# Fitting a nanobody to a FeoA-like domain

The site on this ferrous iron transporter FeoA-like domain-containing protein, from Eubacteriales, poses a mixed chemical problem. A helical surface sets nonpolar methionine and leucine beside histidine and glutamate, while a neighbouring strand offers backbone hydrogen bonds. A binder has to cover the greasy side chains and still leave the polar groups with partners.

Target sequence: MNRPLSSIKKGSVVYIQNIESCSQCKHHLEEMGFIPGTPVEVCRCCNKGPLVVAIRGGKIMLGQEMARHIMVK

Starting nanobody (VHH): QVQLQESGGGLVQAGGSLRLSCAASGRTFSLKSMGWFRQAPGKEREFVATVVPSLGALVYADFVKGRFTLSRDNAKNMVYLQMNSLKPEDTAVYYCGAQTSGRNPRTPSNADYWGQGTQVTVSS

Computed backbone of the complex, before any changes:
Amino acid sequence: MNRPLSSIKKGSVVYIQNIESCSQCKHHLEEMGFIPGTPVEVCRCCNKGPLVVAIRGGKIMLGQEMARHIMVK
Amino acid sequence: QVQLQESGGGLVQAGGSLRLSCAASGRTFSLKSMGWFRQAPGKEREFVATVVPSLGALVYADFVKGRFTLSRDNAKNMVYLQMNSLKPEDTAVYYCGAQTSGRNPRTPSNADYWGQGTQVTVSS
């Protein structure tokens, strides 16, 4: 079952499925590496402040609102 | 056109800190990403860290490992790179780069504008 990246607990490794409800941001997020099948580790989460994820050998700090559009399983 | 100006480089001992600044002027509304790259002698220019404002995202290279922190002053079109725990291997010319295309911000060849660079030298 797909869940938004914003809901994933710290320490989890999940896999990108798709990007939903943001046609303007979809291409840009894919260019950053949020492509189906890509593993992502959530390094920092919380209801407060941005997520920090490890993807493609680096870190991305991403706001909760944007992370809600990124579906993982 | 966009002009980028770096500042804050210098000589520092290993373990030390420096803060780099990049000021953007001109048609800055067209920029999709803005950030830092570096080039050591005999090596290709490599990605360090960049901001992607439309996504609210900060992107860091793997080698950074929490030692560098990127921040942005939106009102002044400024991007800062706080570099802590510096190592001799961080010695390089640091360039501010920016793109208008929204392609992978980690790739130097996607940048449309470059500053002249600022030298960072970390002595052992």

All structures here are computer models, and the binding effects are predicted from them rather than measured. Numbering runs sequentially along each chain and follows no antibody scheme.

In the starting binder's CDR2, L55 rests against target C25, H28, L29, M32 and M66, S54 hydrogen-bonds to target H28, and V59 meets target I60. Binder L58, Y60 and D62 pair backbone to backbone with target M61, K59 and G57, respectively. In CDR3, N104 contacts target E31, while P105 and R106 contact target M32. This design is the first baseline.

## 1. L55→Y

Against the target, the L55→Y variant is predicted to perform far worse than the baseline. The CDR2 leucine nestles among target C25, H28, L29, M32 and M66, whereas the tyrosine variant has no reliable placement. This mostly nonpolar pocket may not suit a larger, hydroxyl-bearing ring.

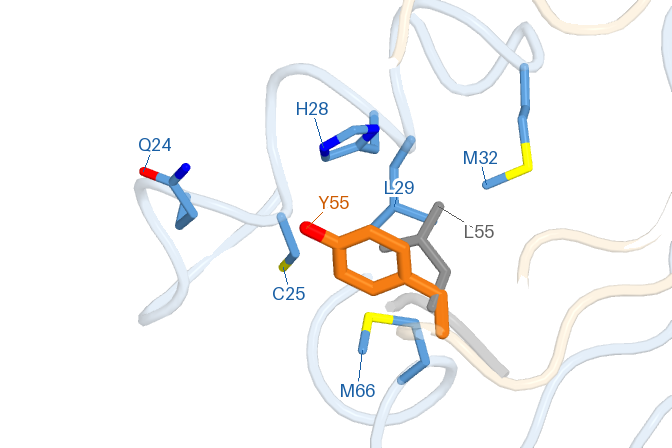
L55→Y among target Q24, C25, H28, L29, M32 and M66, with the old side chain gray, the new one orange and target residues blue. Throughout, dashed lines are the polar contacts of just the one model drawn; a bond that most other predictions lack is treated as absent in the text.

## 2. R106→F

Following R106→F, the binder is predicted to bind far more weakly. The CDR3 arginine lies against target M32 and hydrogen-bonds to its backbone; with phenylalanine, the binding geometry is uncertain. An aromatic hydrocarbon cannot supply that bond, which may contribute to the loss.

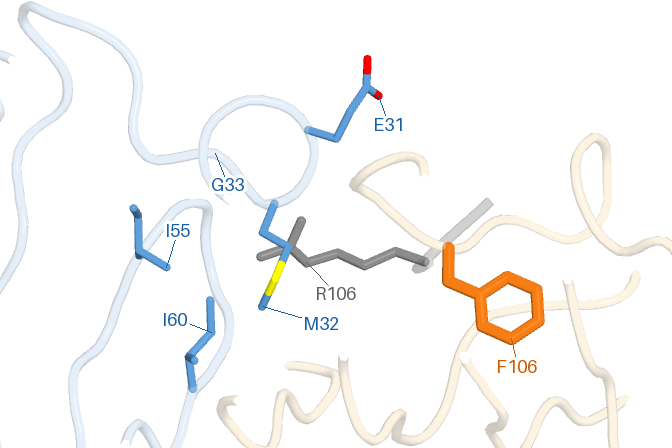
R106→F, overlaid on the baseline pose, near target E31, M32, G33, I55 and I60.

## 3. L55→I

The binder with L55→I is expected to bind less avidly than the baseline. No dependable contacts emerge to replace those of leucine in the target's helical pocket. Isoleucine is just as large and similarly nonpolar but branches nearer the backbone, suggesting that shape matters here.

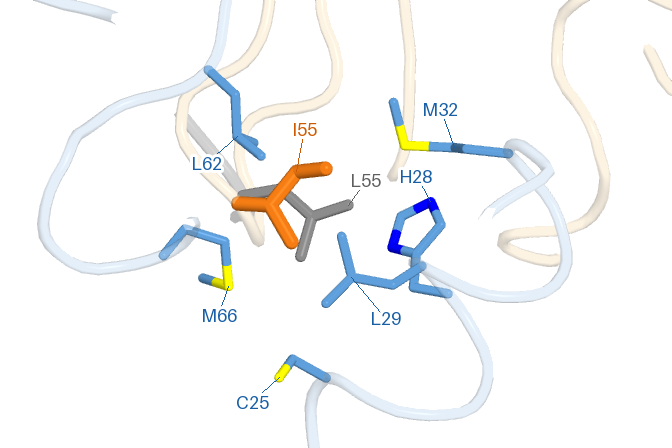
L55→I, overlaid on the baseline pose, among target C25, H28, L29, M32, L62 and M66.

## 4. G56→W

G56→W yields a binder predicted to grip the target less firmly than the baseline. The CDR2 glycine only grazes target M61, L62 and G63, while tryptophan makes a main-chain hydrogen bond with G63. That gain does not explain the decline; perhaps the loop needs glycine's flexibility.

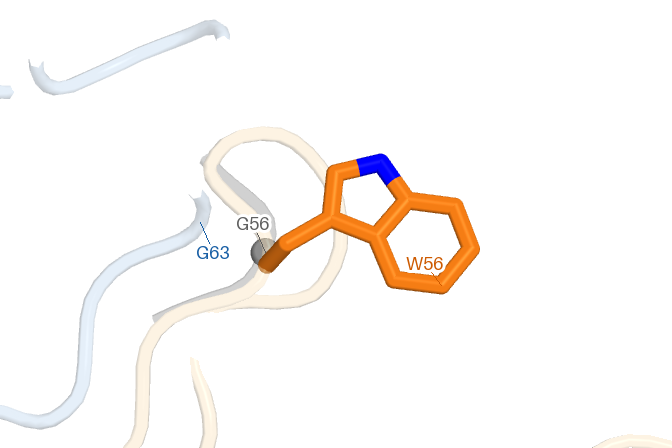
G56→W beside target G63.

## 5. K32→L

The K32→L variant is computed to perform worse than the baseline. The CDR1 lysine has only marginal contact with target H28, and the leucine variant cannot be placed with confidence. The mutation removes a positive charge, but the contacts leave the cause unclear.

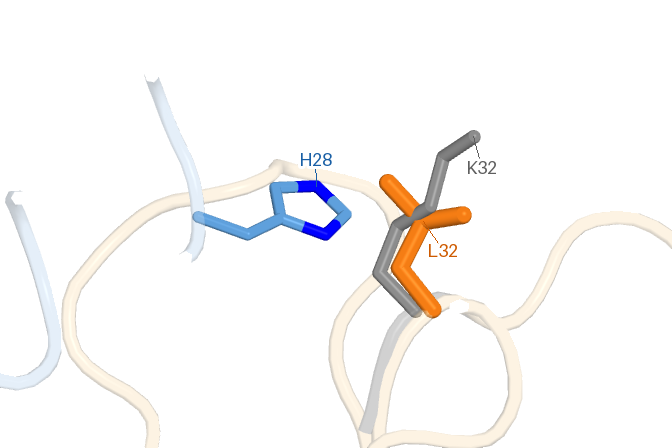
K32→L beside target H28.

## 6. A57→V

After A57→V, modelled binding is weaker. The CDR2 alanine skims target M32, I60, M61 and L62. Valine settles against target M32 and L62, and binder N104 gains a hydrogen bond to the backbone of target E31. These additions do not account for the loss, a reminder that more contact need not mean a better fit.

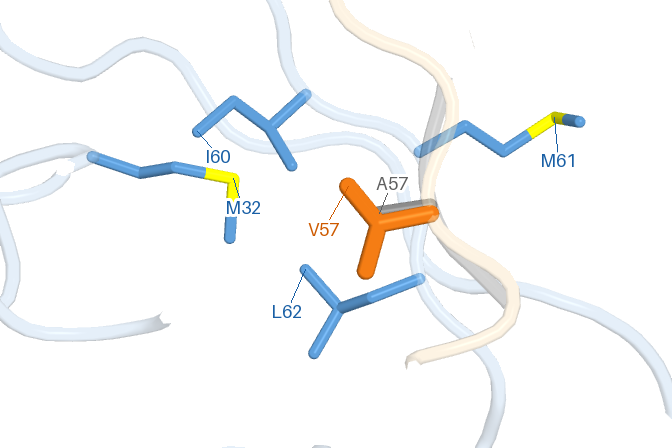
A57→V near target M32, I60, M61 and L62.

## 7. S54→G

With S54→G, the binder is expected to bind far less avidly than the baseline. The CDR2 serine hydrogen-bonds to target H28, while the glycine variant finds no convincing arrangement. Removing the side chain plausibly costs a polar partner for the histidine and loosens the loop.

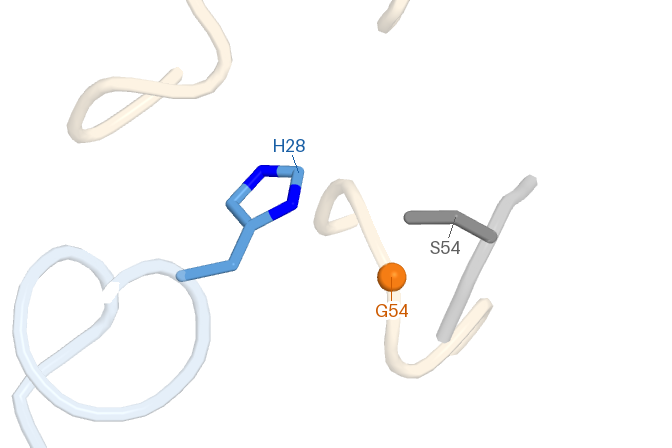
S54→G, overlaid on the baseline pose, beside target H28.

## 8. R103→W

R103→W gives a far looser predicted grip than the baseline. The CDR3 arginine only brushes target E31, and the tryptophan variant's position is unresolved. So faint a contact explains little, although losing a positive charge near the glutamate could matter.

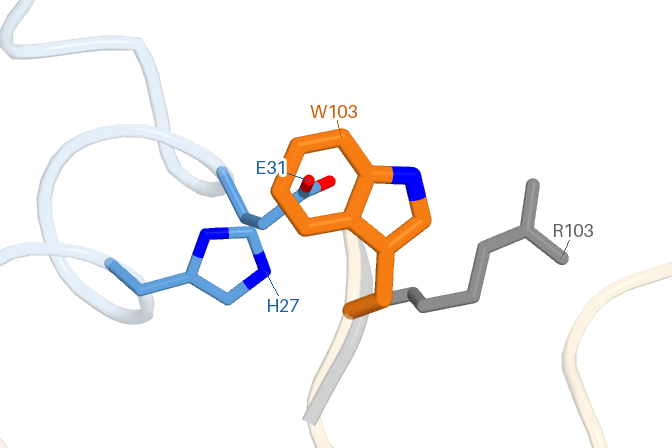
R103→W, overlaid on the baseline pose, near target H27 and E31.

## 9. V52→I

Against the target, the V52→I variant is predicted to fare far worse than the baseline. The CDR2 valine lightly touches target H28 and M32; isoleucine gives no trustworthy complex. There may be too little room for even one more carbon, though the contacts do not establish this.

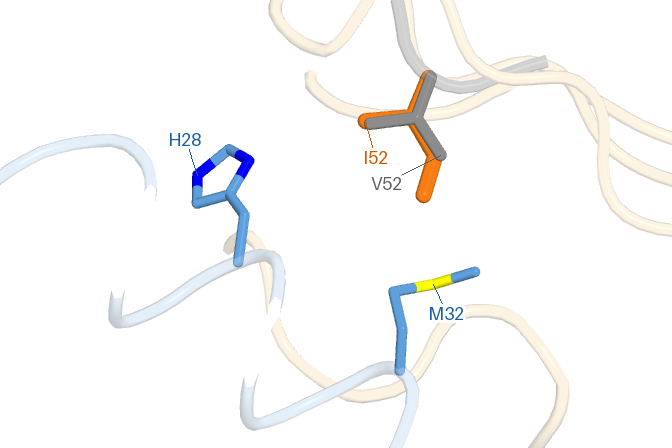
V52→I near target H28 and M32.

## 10. L55→M

Following L55→M, computed binding is far weaker. Leucine's seat in the target's helical pocket gives way to an uncertain placement. Methionine is nonpolar but longer and more flexible, so this result, alongside tyrosine and isoleucine, suggests a preference for leucine's particular shape.

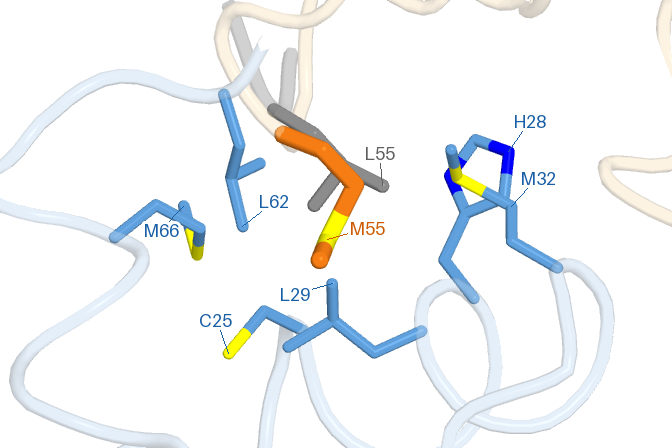
L55→M, overlaid on the baseline pose, among target C25, H28, L29, M32, L62 and M66.

## 11. R106→Q

The binder with R106→Q is expected to bind far less avidly than the baseline. Arginine's packing and hydrogen bond at target M32 have no reliable counterpart in this variant. Since neither polar glutamine nor nonpolar phenylalanine substitutes, the position may need arginine's combination of reach, charge and hydrogen-bond donors.

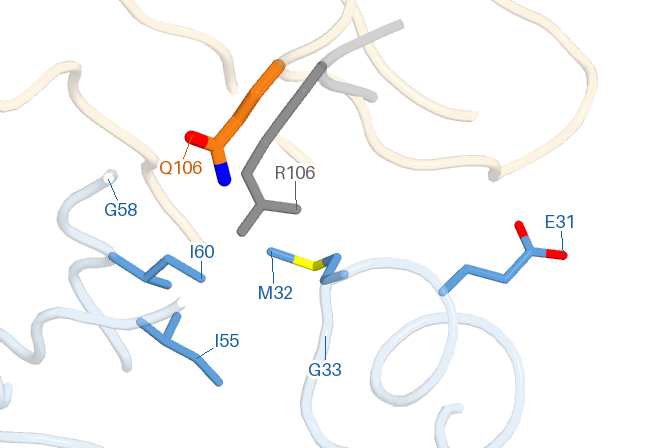
R106→Q near target E31, M32, G33, I55, G58 and I60.

## 12. P105→Y

P105→Y yields a binder predicted to hold the target far less firmly than the baseline. The CDR3 proline leans on target M32, whereas tyrosine leaves the binding mode undefined. Proline probably provides both a compact nonpolar surface and a restraint on the loop.

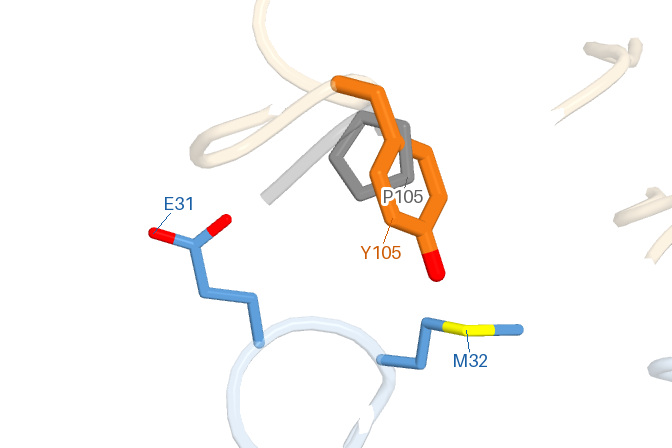
P105→Y near target E31 and M32.

## 13. S54→D

Against the target, the S54→D variant is predicted to perform better than the baseline. Aspartate, like serine, hydrogen-bonds to target H28. Its carboxylate may be a stronger acceptor, especially if the histidine is protonated, and a need for a polar partner also fits the glycine result. This variant becomes the baseline.

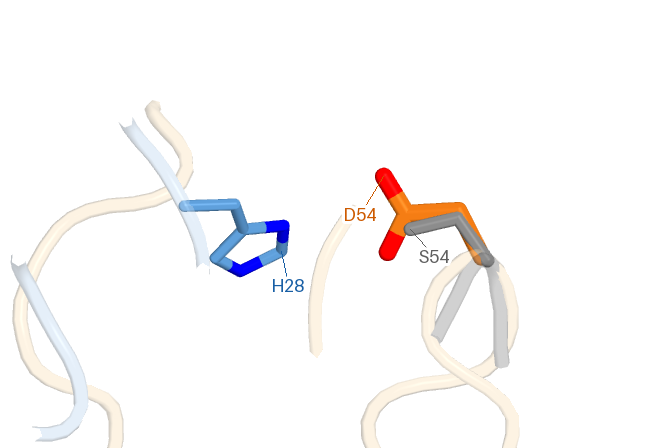
S54→D beside target H28.

## 14. L58→F

Following L58→F, the binder is predicted to bind about as strongly as before. Either CDR2 residue lies against target M61 and shares a backbone hydrogen bond with it. Main-chain pairing may matter more here than the exact nonpolar side chain. The baseline keeps leucine.

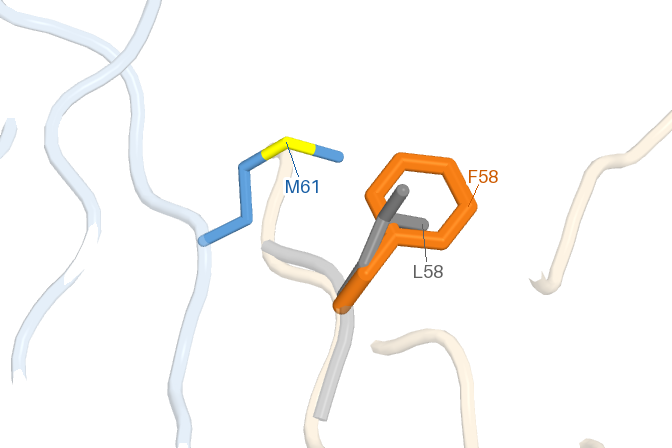
L58→F beside target M61.

## 15. L55→W

The binder with L55→W is expected to bind far less avidly than the baseline. Where leucine fits against target C25, H28, L29, M32 and M66, tryptophan produces no credible arrangement. Its double ring is probably too bulky for a pocket that already appears selective about shape.

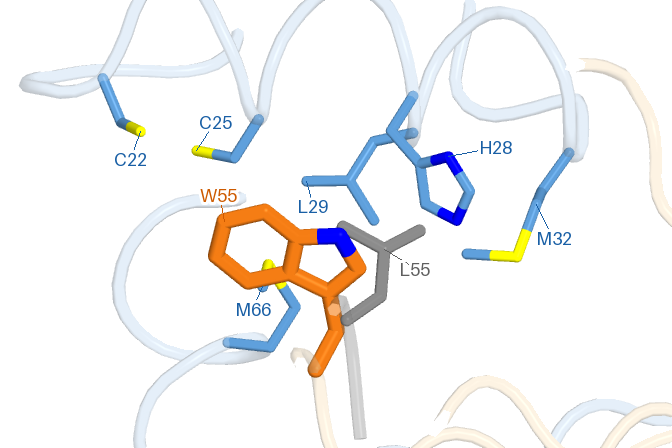
L55→W among target C22, C25, H28, L29, M32 and M66.

## 16. G102→V

G102→V yields a binder predicted to grip the target more firmly than the baseline. The CDR3 glycine scarcely reaches target H28 and E31, whereas valine sits against target H27 and H28. Binder D62 also recovers the backbone hydrogen bond to target G57 seen in the starting design. Valine plausibly fills unused space beside the histidines. The mutation joins S54→D in the baseline.

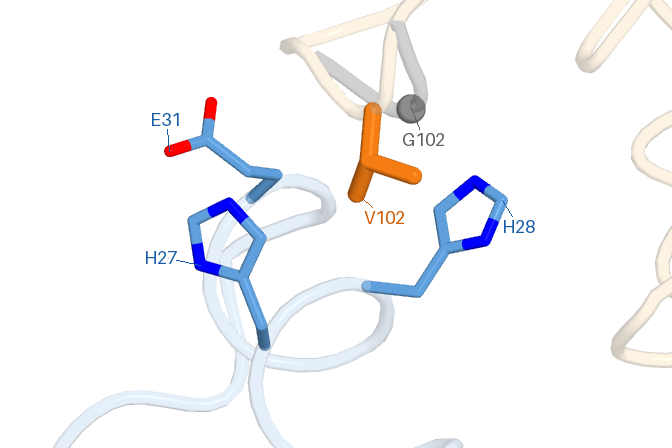
G102→V near target H27, H28 and E31.

## 17. R103→P

The R103→P variant is computed to perform far worse than the baseline. A glancing contact with target E31 becomes one with target M32, and the interface rearranges. Binder D54, V102 and P105 gain packing against target H28, M32 and G58, respectively, but binder V52 loses its packing against target H28, and binder V59 against target M32 and I60. Proline may reshape CDR3 and, like tryptophan, it removes a potentially useful charge.

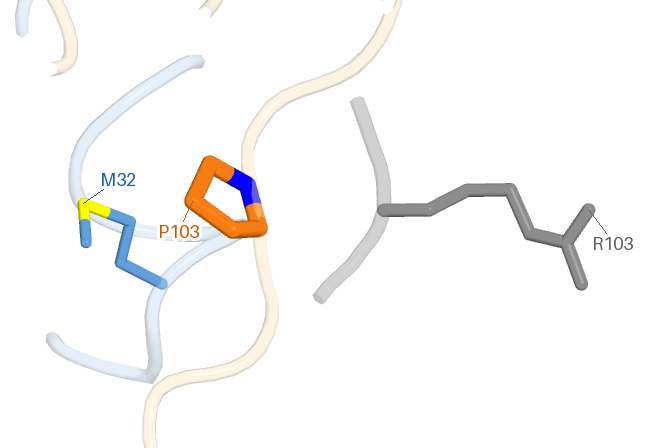
R103→P near target M32, with the previous binder overlaid on the new pose.

## What this target wants from a binder

The best design carries S54→D and G102→V. It is predicted to bind far better than the starting nanobody, and its interface is modelled with confidence.

Final sequence: QVQLQESGGGLVQAGGSLRLSCAASGRTFSLKSMGWFRQAPGKEREFVATVVPDLGALVYADFVKGRFTLSRDNAKNMVYLQMNSLKPEDTAVYYCGAQTSVRNPRTPSNADYWGQGTQVTVSS

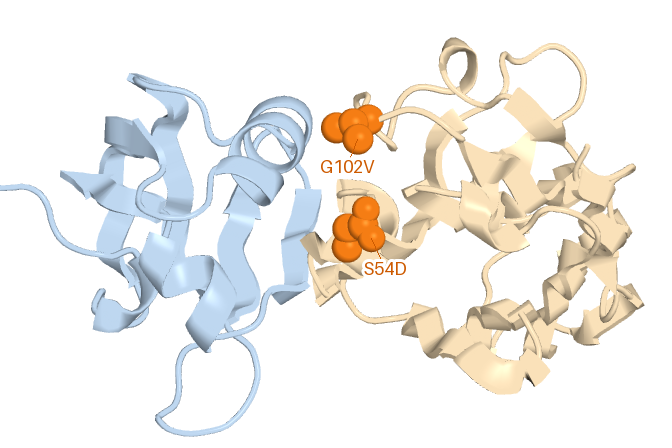
The final complex, with the target pale blue, the binder pale orange and the side chains from S54→D and G102→V as orange spheres.

The predictions favor a binder that pairs with the target's strand while fitting closely around target H28 and M32. Binder L58, Y60 and D62 supply the backbone pairing, with phenylalanine tolerated at 58. Binder L55 fills the helical pocket, and compact V52, V59 and P105 gather around target M32. Binder N104 hydrogen-bonds with target E31, and the long binder R106 reaches the backbone of target M32.

Beside the target's histidines, the predictions favor a carboxylate at binder position 54 and a small, branched nonpolar side chain at 102. The hydrogen bond from binder D54 to target H28 is not evident in the final model, so the reason for that preference remains tentative.

They disfavor changing leucine's shape at binder position 55, enlarging 52, 56, 57 or 105, stripping the side chain from 54, and the tested replacements of binder K32, R103 and R106. Light contact alone is a poor guide to where a larger side chain will fit.